Designing a minibinder for a blue copper domain

A histidine sits in a loop of the target, just after a proline and just before an alanine, a pair of glycines and a glutamate. Those small residues leave the backbone exposed, while nearby loops add methionines, a tyrosine and more acidic side chains. This patch belongs to a blue (type 1) copper domain-containing protein from a Deltaproteobacteria bacterium, and the design facing it is a helical minibinder of 91 residues.

The target sequence, possibly one domain of the full protein: MKNILLALVLTQIACSEKETEEGTCGTTHTVTTTDDSSDMESYMDFSPEDLTIAVGDCVNFVMSSTHNAVEVSQETYDSLGSTALDGGFEVGYGETQEIYFGEAGMHYYVCQPHAGGEMIGTITVE

The starting binder: MDKEVKKATRKVPLLIDQLFIKILERKLKTDKKDKKAQKLFKKHEDKAEKINDEVQDVGANKKGESKKERLKKLKKLRKKIKKLIKDFENN

The two are predicted to dock like this:
Amino acid sequence: MKNILLALVLTQIACSEKETEEGTCGTTHTVTTTDDSSDMESYMDFSPEDLTIAVGDCVNFVMSSTHNAVEVSQETYDSLGSTALDGGFEVGYGETQEIYFGEAGMHYYVCQPHAGGEMIGTITVE
Amino acid sequence: MDKEVKKATRKVPLLIDQLFIKILERKLKTDKKDKKAQKLFKKHEDKAEKINDEVQDVGANKKGESKKERLKKLKKLRKKIKKLIKDFENN
Repeated sequence: MKNILLALVLTQIACSEKETEEGTCGTTHTVTTTDDSSDMESYMDFSPEDLTIAVGDCVNFVMSSTHNAVEVSQETYDSLGSTALDGGFEVGYGETQEIYFGEAGMHYYVCQPHAGGEMIGTITVE
Repeated sequence: MDKEVKKATRKVPLLIDQLFIKILERKLKTDKKDKKAQKLFKKHEDKAEKINDEVQDVGANKKGESKKERLKKLKKLRKKIKKLIKDFENN
């Protein structure tokens, strides 16, 4: 897979293209990445991996330079694949992006270059 | 996923990330019109990307292989990226 990670570009910071402004956030939750490269088990996780929020809440994704967060289908998530969900959210390497969740349901996402190592996450909206 | 396989699958991308950082740091100090240098960067980037694709496929178990087979492949891929880093550092 040819990924944006291979061509780290600092000039694409704070891209809002994939963020939809569909409403005003209730509570804003934060998802970060674990980036302690001195501990191999701590280098490659979303924190928290599985997050439950209320309808109308937002999630602020804060990605380090080596990780992205890309929404995928449940099938892709379950198979540790990396193909982006058409119309899903995408938060690029080193980007911070707040995303609004206005409808109940499940969202699955991965770090594309690291999905095969289980760098994956979920957002449950209820 | 088996914890040993997961750990092995993650060790290779960590090294790949390190190589990309080294390439980026050198790119920032290199004239974009230096065709020899740009060819060196692309060569290493392409090879690292192929190694990562293989690592991710092993981690996702795309071929349905045993734990032993997967660990053997990951060990080979880890050696491959270490060699690629050393080659980049020497050029």

Every structure and outcome here is a computed prediction, and none is a laboratory measurement. All mutations are in the binder, and each mutant is built on and compared with the best design so far, called the working design.

The predicted effect of Glu49Val on binding is neutral. On the binder's second helix, Glu49 rests against target Lys2, whereas valine only grazes target Ile4. Both lie near the start of the target chain, outside the main site, which may be why the exchange matters little. The starting binder remains the working design.

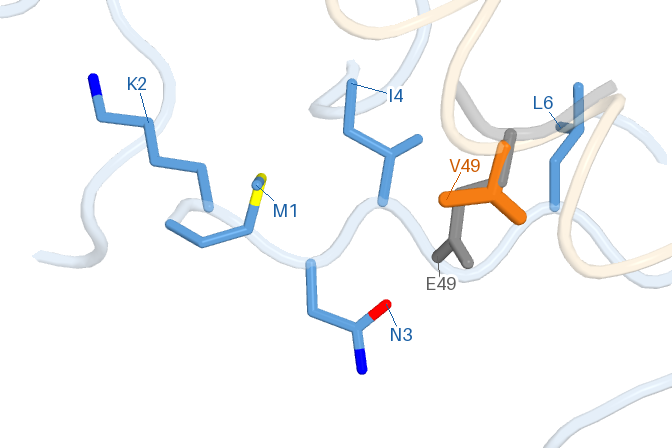
Glu49Val near target Met1, Lys2 and Ile4, with the old side chain in gray, the new one in orange and target residues in blue. In every panel, a dashed line is a polar contact in that particular model; the text goes by what most predictions agree on, which may be fewer bonds.

The Leu14Met/Phe88Tyr mutant is predicted to bind more strongly than the working design. On the first helix, methionine lies against target Ser37, Met40 and Tyr43, as leucine does, and binder Ile21 gains contact with target Thr66. Position 88, on the third helix, makes no lasting contact with either side chain. Flexible methionine may fit the loop more comfortably, but the pair cannot be separated. Both mutations enter the working design.

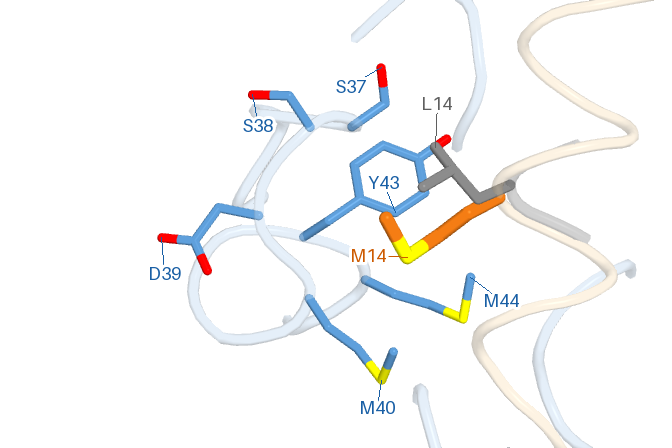
Leu14Met beside target Ser37, Met40, Tyr43 and Met44.

With Glu65Leu, modelled engagement with the target likely fades. Neither side chain at this binder loop position stays in touch with the target. Elsewhere, a salt bridge from binder Lys7 to target Glu41 disappears, but the contacts offer no clear explanation.

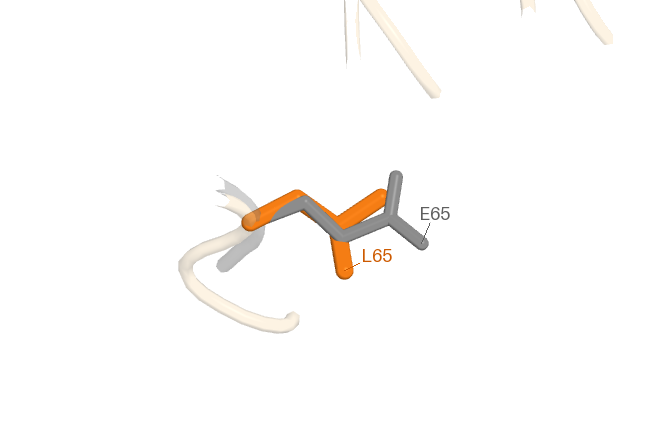
Glu65Leu, with no target residue near enough to draw.

The computed effect of Lys6Arg/Lys11His is neutral. On the first helix, Lys6 leans on target Glu118 and forms a salt bridge with it. Arginine keeps that bridge and also reaches target Asp45, while His11 takes over Lys11's contact with target Met40. Binder Lys7 loses its bridge, and binder Pro13 parts from target His114. Keeping a positive charge at position 6 plausibly preserves what matters there. The working design stays as it is.

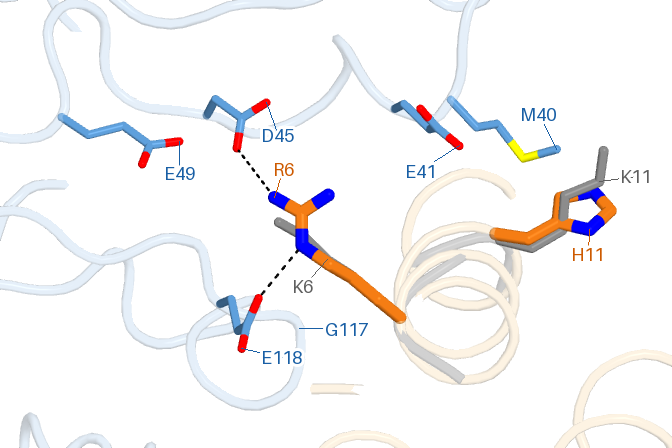
Lys6Arg/Lys11His near target Met40, Asp45 and Glu118, with the old binder laid onto the new pose.

Lys6Asn is expected to bind far less strongly than the working design. Short, uncharged asparagine only brushes target Gly117 and Glu118, and the salt bridge to Glu118 is gone. Binder Arg10 also stops pressing against target Gly117, and binder Lys7 loses its bridge. The acidic target residue seems to need a long, positive partner.

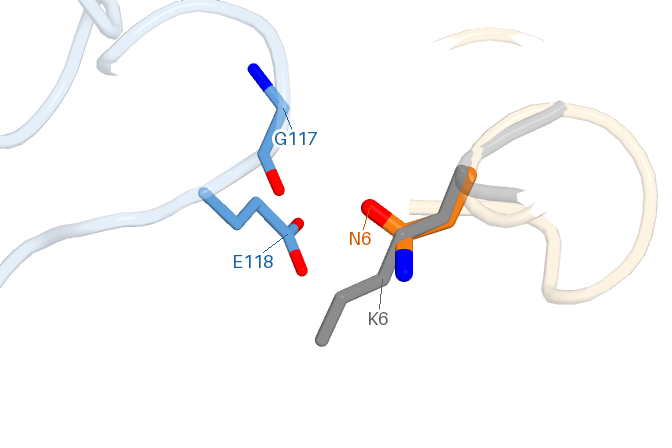
Lys6Asn beside target Gly117 and Glu118.

For Arg10Gln/Met14Asn, predicted engagement falls sharply. In the working design, Arg10 reaches from the first helix to form a salt bridge with target Asp45 and hydrogen bonds with the backbone of target Met44, Gly117 and Glu118. The mutant cannot be placed on the target with confidence, so its contacts are unknown. Losing arginine's charge and reach could be responsible, as could losing methionine's nonpolar surface.

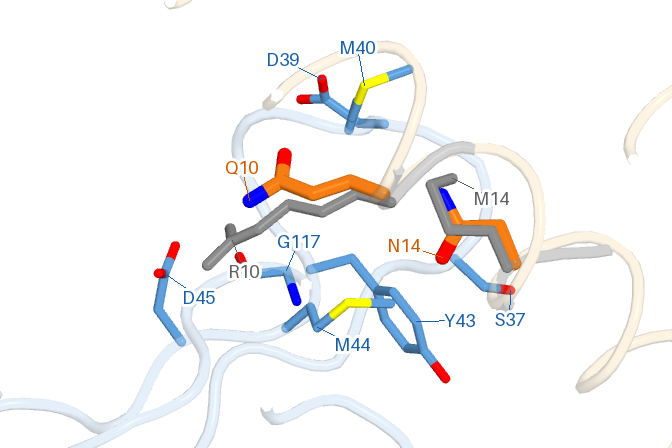
Arg10Gln/Met14Asn laid onto the earlier design's pose, near target Met40, Tyr43, Met44 and Asp45.

The predicted effect of Gln18Val/Ile21Met is negative. Further along the first helix, Gln18 makes only glancing contact with target Ser37, and valine has no steady partner. Met21 meets target Thr66 just as isoleucine does, and binder Lys7 again loses its bridge. These modest changes do not reveal which mutation causes the decline.

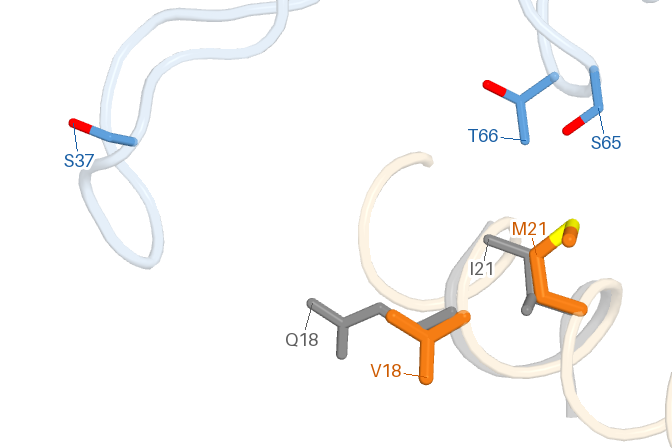
Gln18Val/Ile21Met with target Ser37, Ser65 and Thr66.

In the prediction, Arg10Ser/Met14Trp seems to bind far less strongly than the working design. Serine merely skims target Met40, Tyr43 and Met44, replacing none of arginine's polar bonds. Tryptophan keeps methionine's neighbors, but the binder shifts, separating its Lys6 from target Glu118 and its Ala60 from target Leu80. A missing anchor, a bulky ring or both could drive the movement.

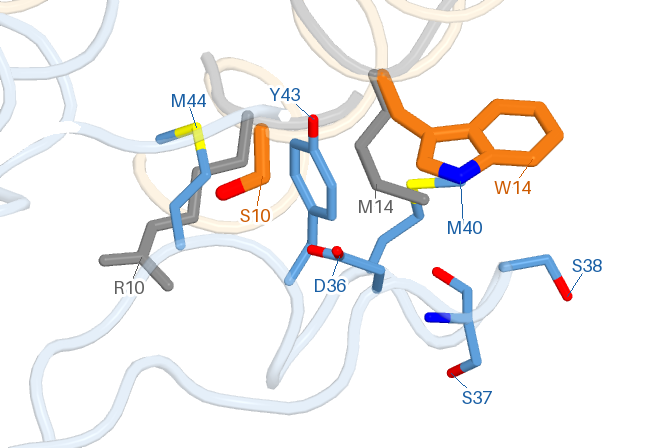
Arg10Ser/Met14Trp near target Ser37, Met40, Tyr43 and Met44, with the old binder laid onto the new pose.

The Gln18Glu/Ile21Tyr mutant's computed engagement likely weakens. Tyrosine keeps the contact with target Thr66 and adds a hydrogen bond to target Ser65, while Glu18 loses the faint touch on target Ser37. Extra negative charge near an acidic target may be unwelcome, though the contacts do not settle this. A new hydrogen bond is no guarantee of a better design.

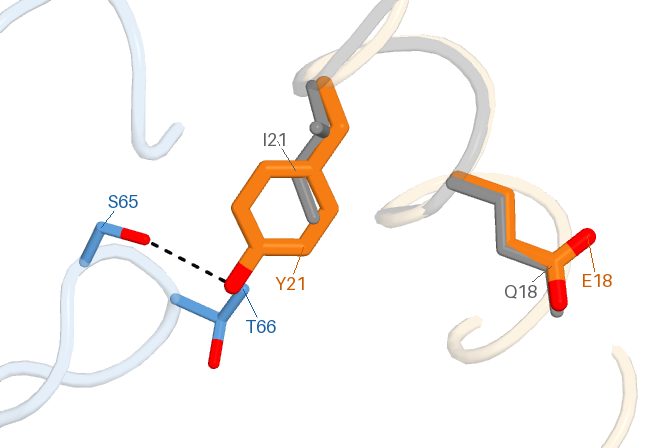
Gln18Glu/Ile21Tyr near target Ser65 and Thr66, with the old binder laid onto the new pose.

The effect of Arg10Leu on predicted binding is strongly negative. No reliable pose emerges, and this time the change at position 10 stands alone. Leucine offers nonpolar surface, but its side chain can neither pair with target Asp45 nor donate hydrogen bonds to the target backbone. That suggests arginine's charged tip is central to holding the binder in place.

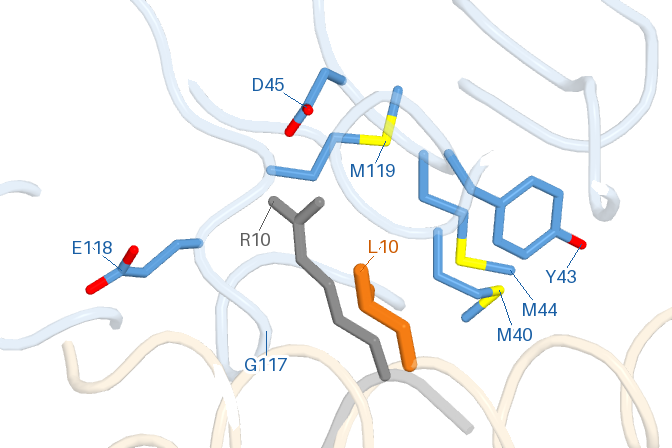
Arg10Leu with target Met44, Asp45, Gly117 and Glu118.

Met14Ile/Asp17Glu is modelled as binding less strongly than the working design. Isoleucine keeps target Met40 and Tyr43 but loses Ser37. On the same helix, Asp17 hydrogen-bonds to target Tyr43 and His114, the histidine beside the proline, whereas the longer glutamate bonds only to Tyr43. Binder Ile21 leaves target Thr66, and binder Gln56 trades a backbone bond at target Ala115 for one at Gly117. Both substitutions are conservative, so shape and length probably matter here.

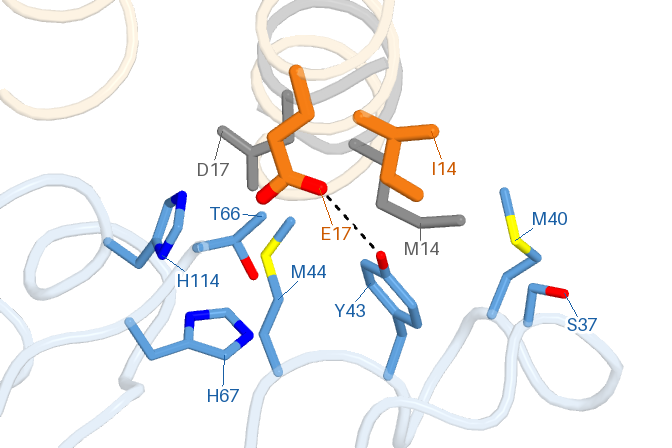
Met14Ile/Asp17Glu among target Ser37, Met40, Tyr43, Thr66 and His114.

With Gln18His, engagement is predicted to drop steeply. Glutamine hardly reaches target Ser37, yet with histidine in its place the binder has no dependable position on the target. The contacts do not explain so large a loss, and they are evidently an incomplete guide to which residues can be changed.

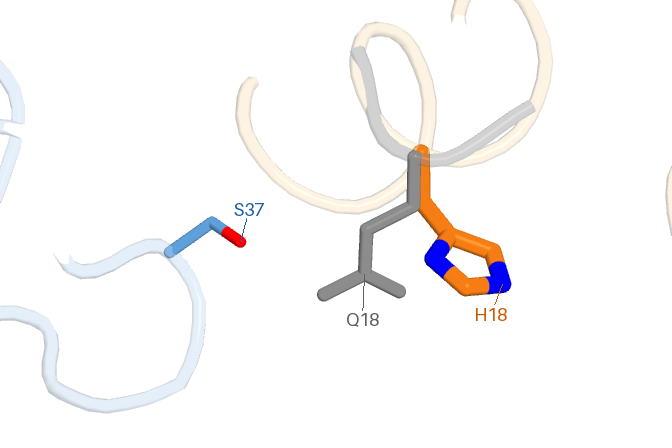
Gln18His laid onto the earlier design's pose, beside target Ser37.

The computed effect of Arg10Leu/Gln56Ile is strongly negative. From the second helix, Gln56 normally hydrogen-bonds to the backbone of target Pro113, Ala115 and Gly116, which an isoleucine side chain cannot do. The mutant's placement is too uncertain to read contacts from. Since Arg10Leu alone has the same result, this says little about position 56.

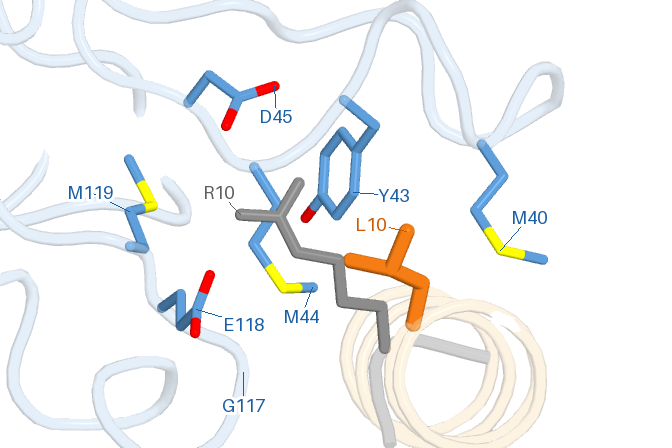
Arg10Leu from the double mutant, laid onto the earlier design's pose near target Met44, Asp45, Gly117 and Glu118.

Lys6Ala is predicted to bind much more weakly than the working design. Alanine gives up the salt bridge to target Glu118 and finds no other partner. Binder Met1 loses its backbone hydrogen bond to that glutamate, and binder Thr9 and Arg10 no longer rest on target Gly117, although binder Asp17 settles against target Tyr43. Together with the asparagine result, this suggests that lysine steadies this end of the helix.

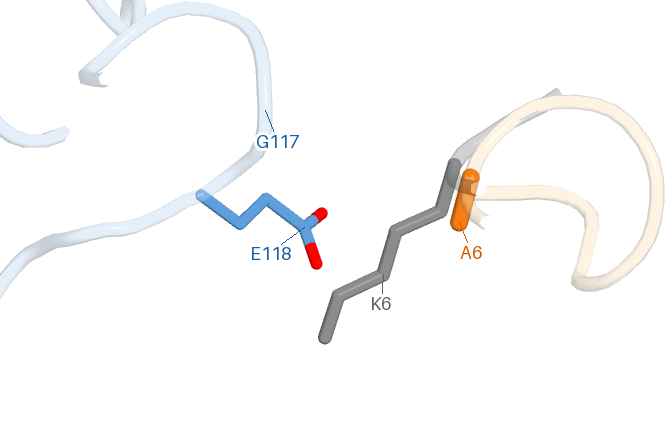
Lys6Ala beside target Gly117 and Glu118.

The Gln56Arg mutant's modelled engagement likely fades a great deal. Arginine lies against target Gly116 but makes none of glutamine's backbone hydrogen bonds. Binder Asp17 and Ile21 come away from target Thr66, and binder Ala60 from target Leu80. Arginine is a capable hydrogen bond donor, so the trouble is probably its size and geometry in a spot that suits a compact amide.

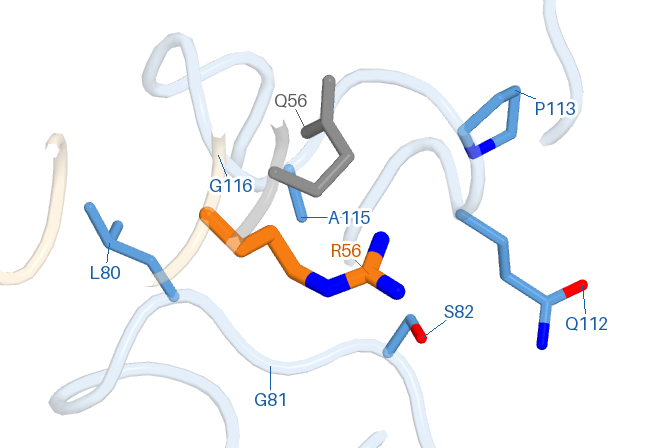
Gln56Arg with target Leu80, Gln112, Pro113, Ala115 and Gly116.

The predicted effect of Pro13Leu on binding is positive. Like proline, leucine sits on the first helix against target Met44 and His114. Around it, binder Asp17 now nestles against His114 too, and binder Gln56 adds a backbone hydrogen bond to target Gln112 and contact with Gly116. Leucine may fill the space better, and removing a proline may let the helix take a more regular shape. Binder Thr9 leaves target Gly117 and binder Lys7 loses its bridge to target Glu41, so neither contact appears essential. Pro13Leu joins the working design.

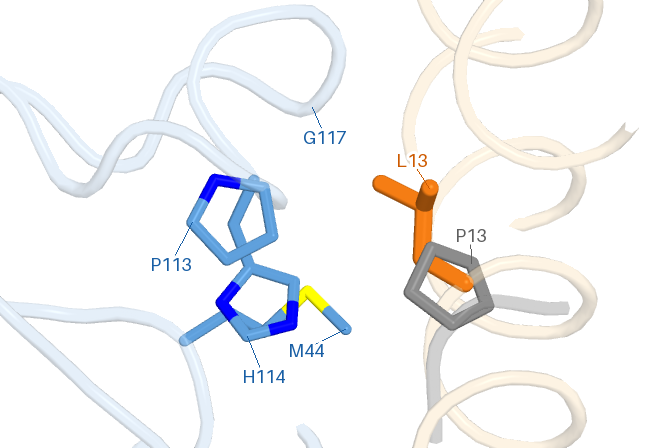
Pro13Leu among target Met44, Pro113, His114 and Gly117.

Arg10Asp is expected to bind far less strongly than this new working design. Aspartate makes only faint contact with target Met40, Met44 and Gly117, and arginine's polar bonds vanish. Binder Lys6 also loses its salt bridge to target Glu118. New hydrogen bonds from binder Lys6 and Gln56 to the target backbone do not make up the difference. A short acid presumably lacks the reach this position needs, and it may be repelled by target Asp45.

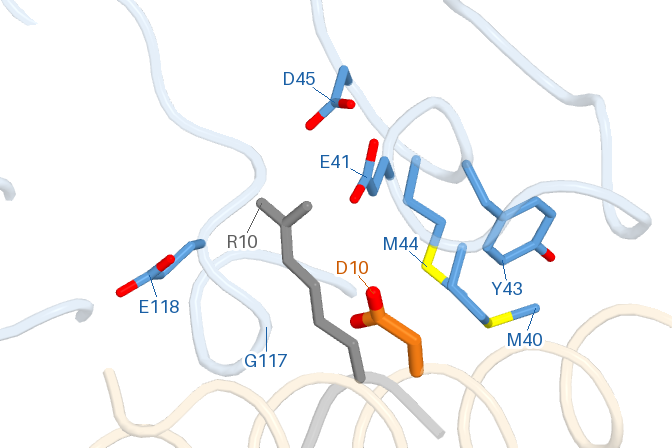
Arg10Asp with target Met40, Met44, Asp45, Gly117 and Glu118.

For Lys6Gly/Ala60Asp, computed engagement likely falls a long way. Glycine has no side chain to offer target Glu118. On the second helix, Ala60's nonpolar contact with target Leu80 gives way to an aspartate that just grazes Ser79 and Leu80. Binder Arg10 swaps a backbone bond at target Glu118 for one at Tyr43, and binder Gln56 lets go of target Pro113. Removing lysine's charge is costly in single mutants, so aspartate's share is unclear.

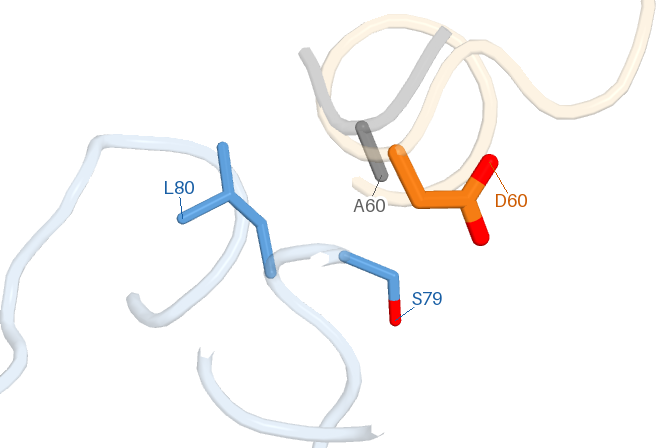
Ala60Asp near target Ser79 and Leu80, with the old binder laid onto the new pose.

The best design overall is Pro13Leu/Leu14Met/Phe88Tyr. It is predicted to bind far better than the starting binder, and its interface is modelled with confidence.

Its sequence: MDKEVKKATRKVLMLIDQLFIKILERKLKTDKKDKKAQKLFKKHEDKAEKINDEVQDVGANKKGESKKERLKKLKKLRKKIKKLIKDYENN

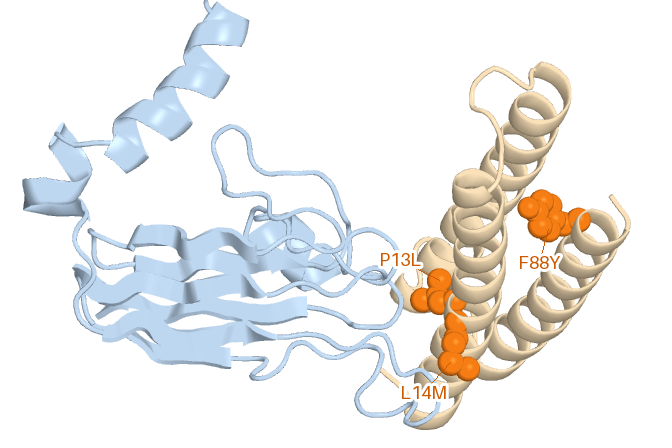
The final complex, with the target in pale blue, the binder in pale orange and side chains that differ from the start as orange spheres.

The predictions favor a binder that meets the target's acidic residues and exposed backbone with well-matched polar side chains. Position 10 calls for arginine, which links target Asp45 with the backbone of Met44, Gly117 and Glu118. Position 6 calls for a long positive side chain facing target Glu118, either lysine or, judging from a double mutant, arginine. Glutamine at 56 suits the target backbone from Gln112 to Gly116. Aspartate at 17 spans target Tyr43 and His114, though it is never varied alone.

Among these polar anchors, the predictions favor nonpolar contact: leucine over proline at 13 against target Met44 and His114 and, with less certainty, methionine at 14 against target Ser37 and Tyr43, isoleucine at 21 against target Thr66, and alanine at 60 against target Leu80. They argue against removing the binder's positive charge at 6 or 10, putting arginine at 56, or assuming that residues with little contact, such as binder Gln18 and Glu65, are free to change.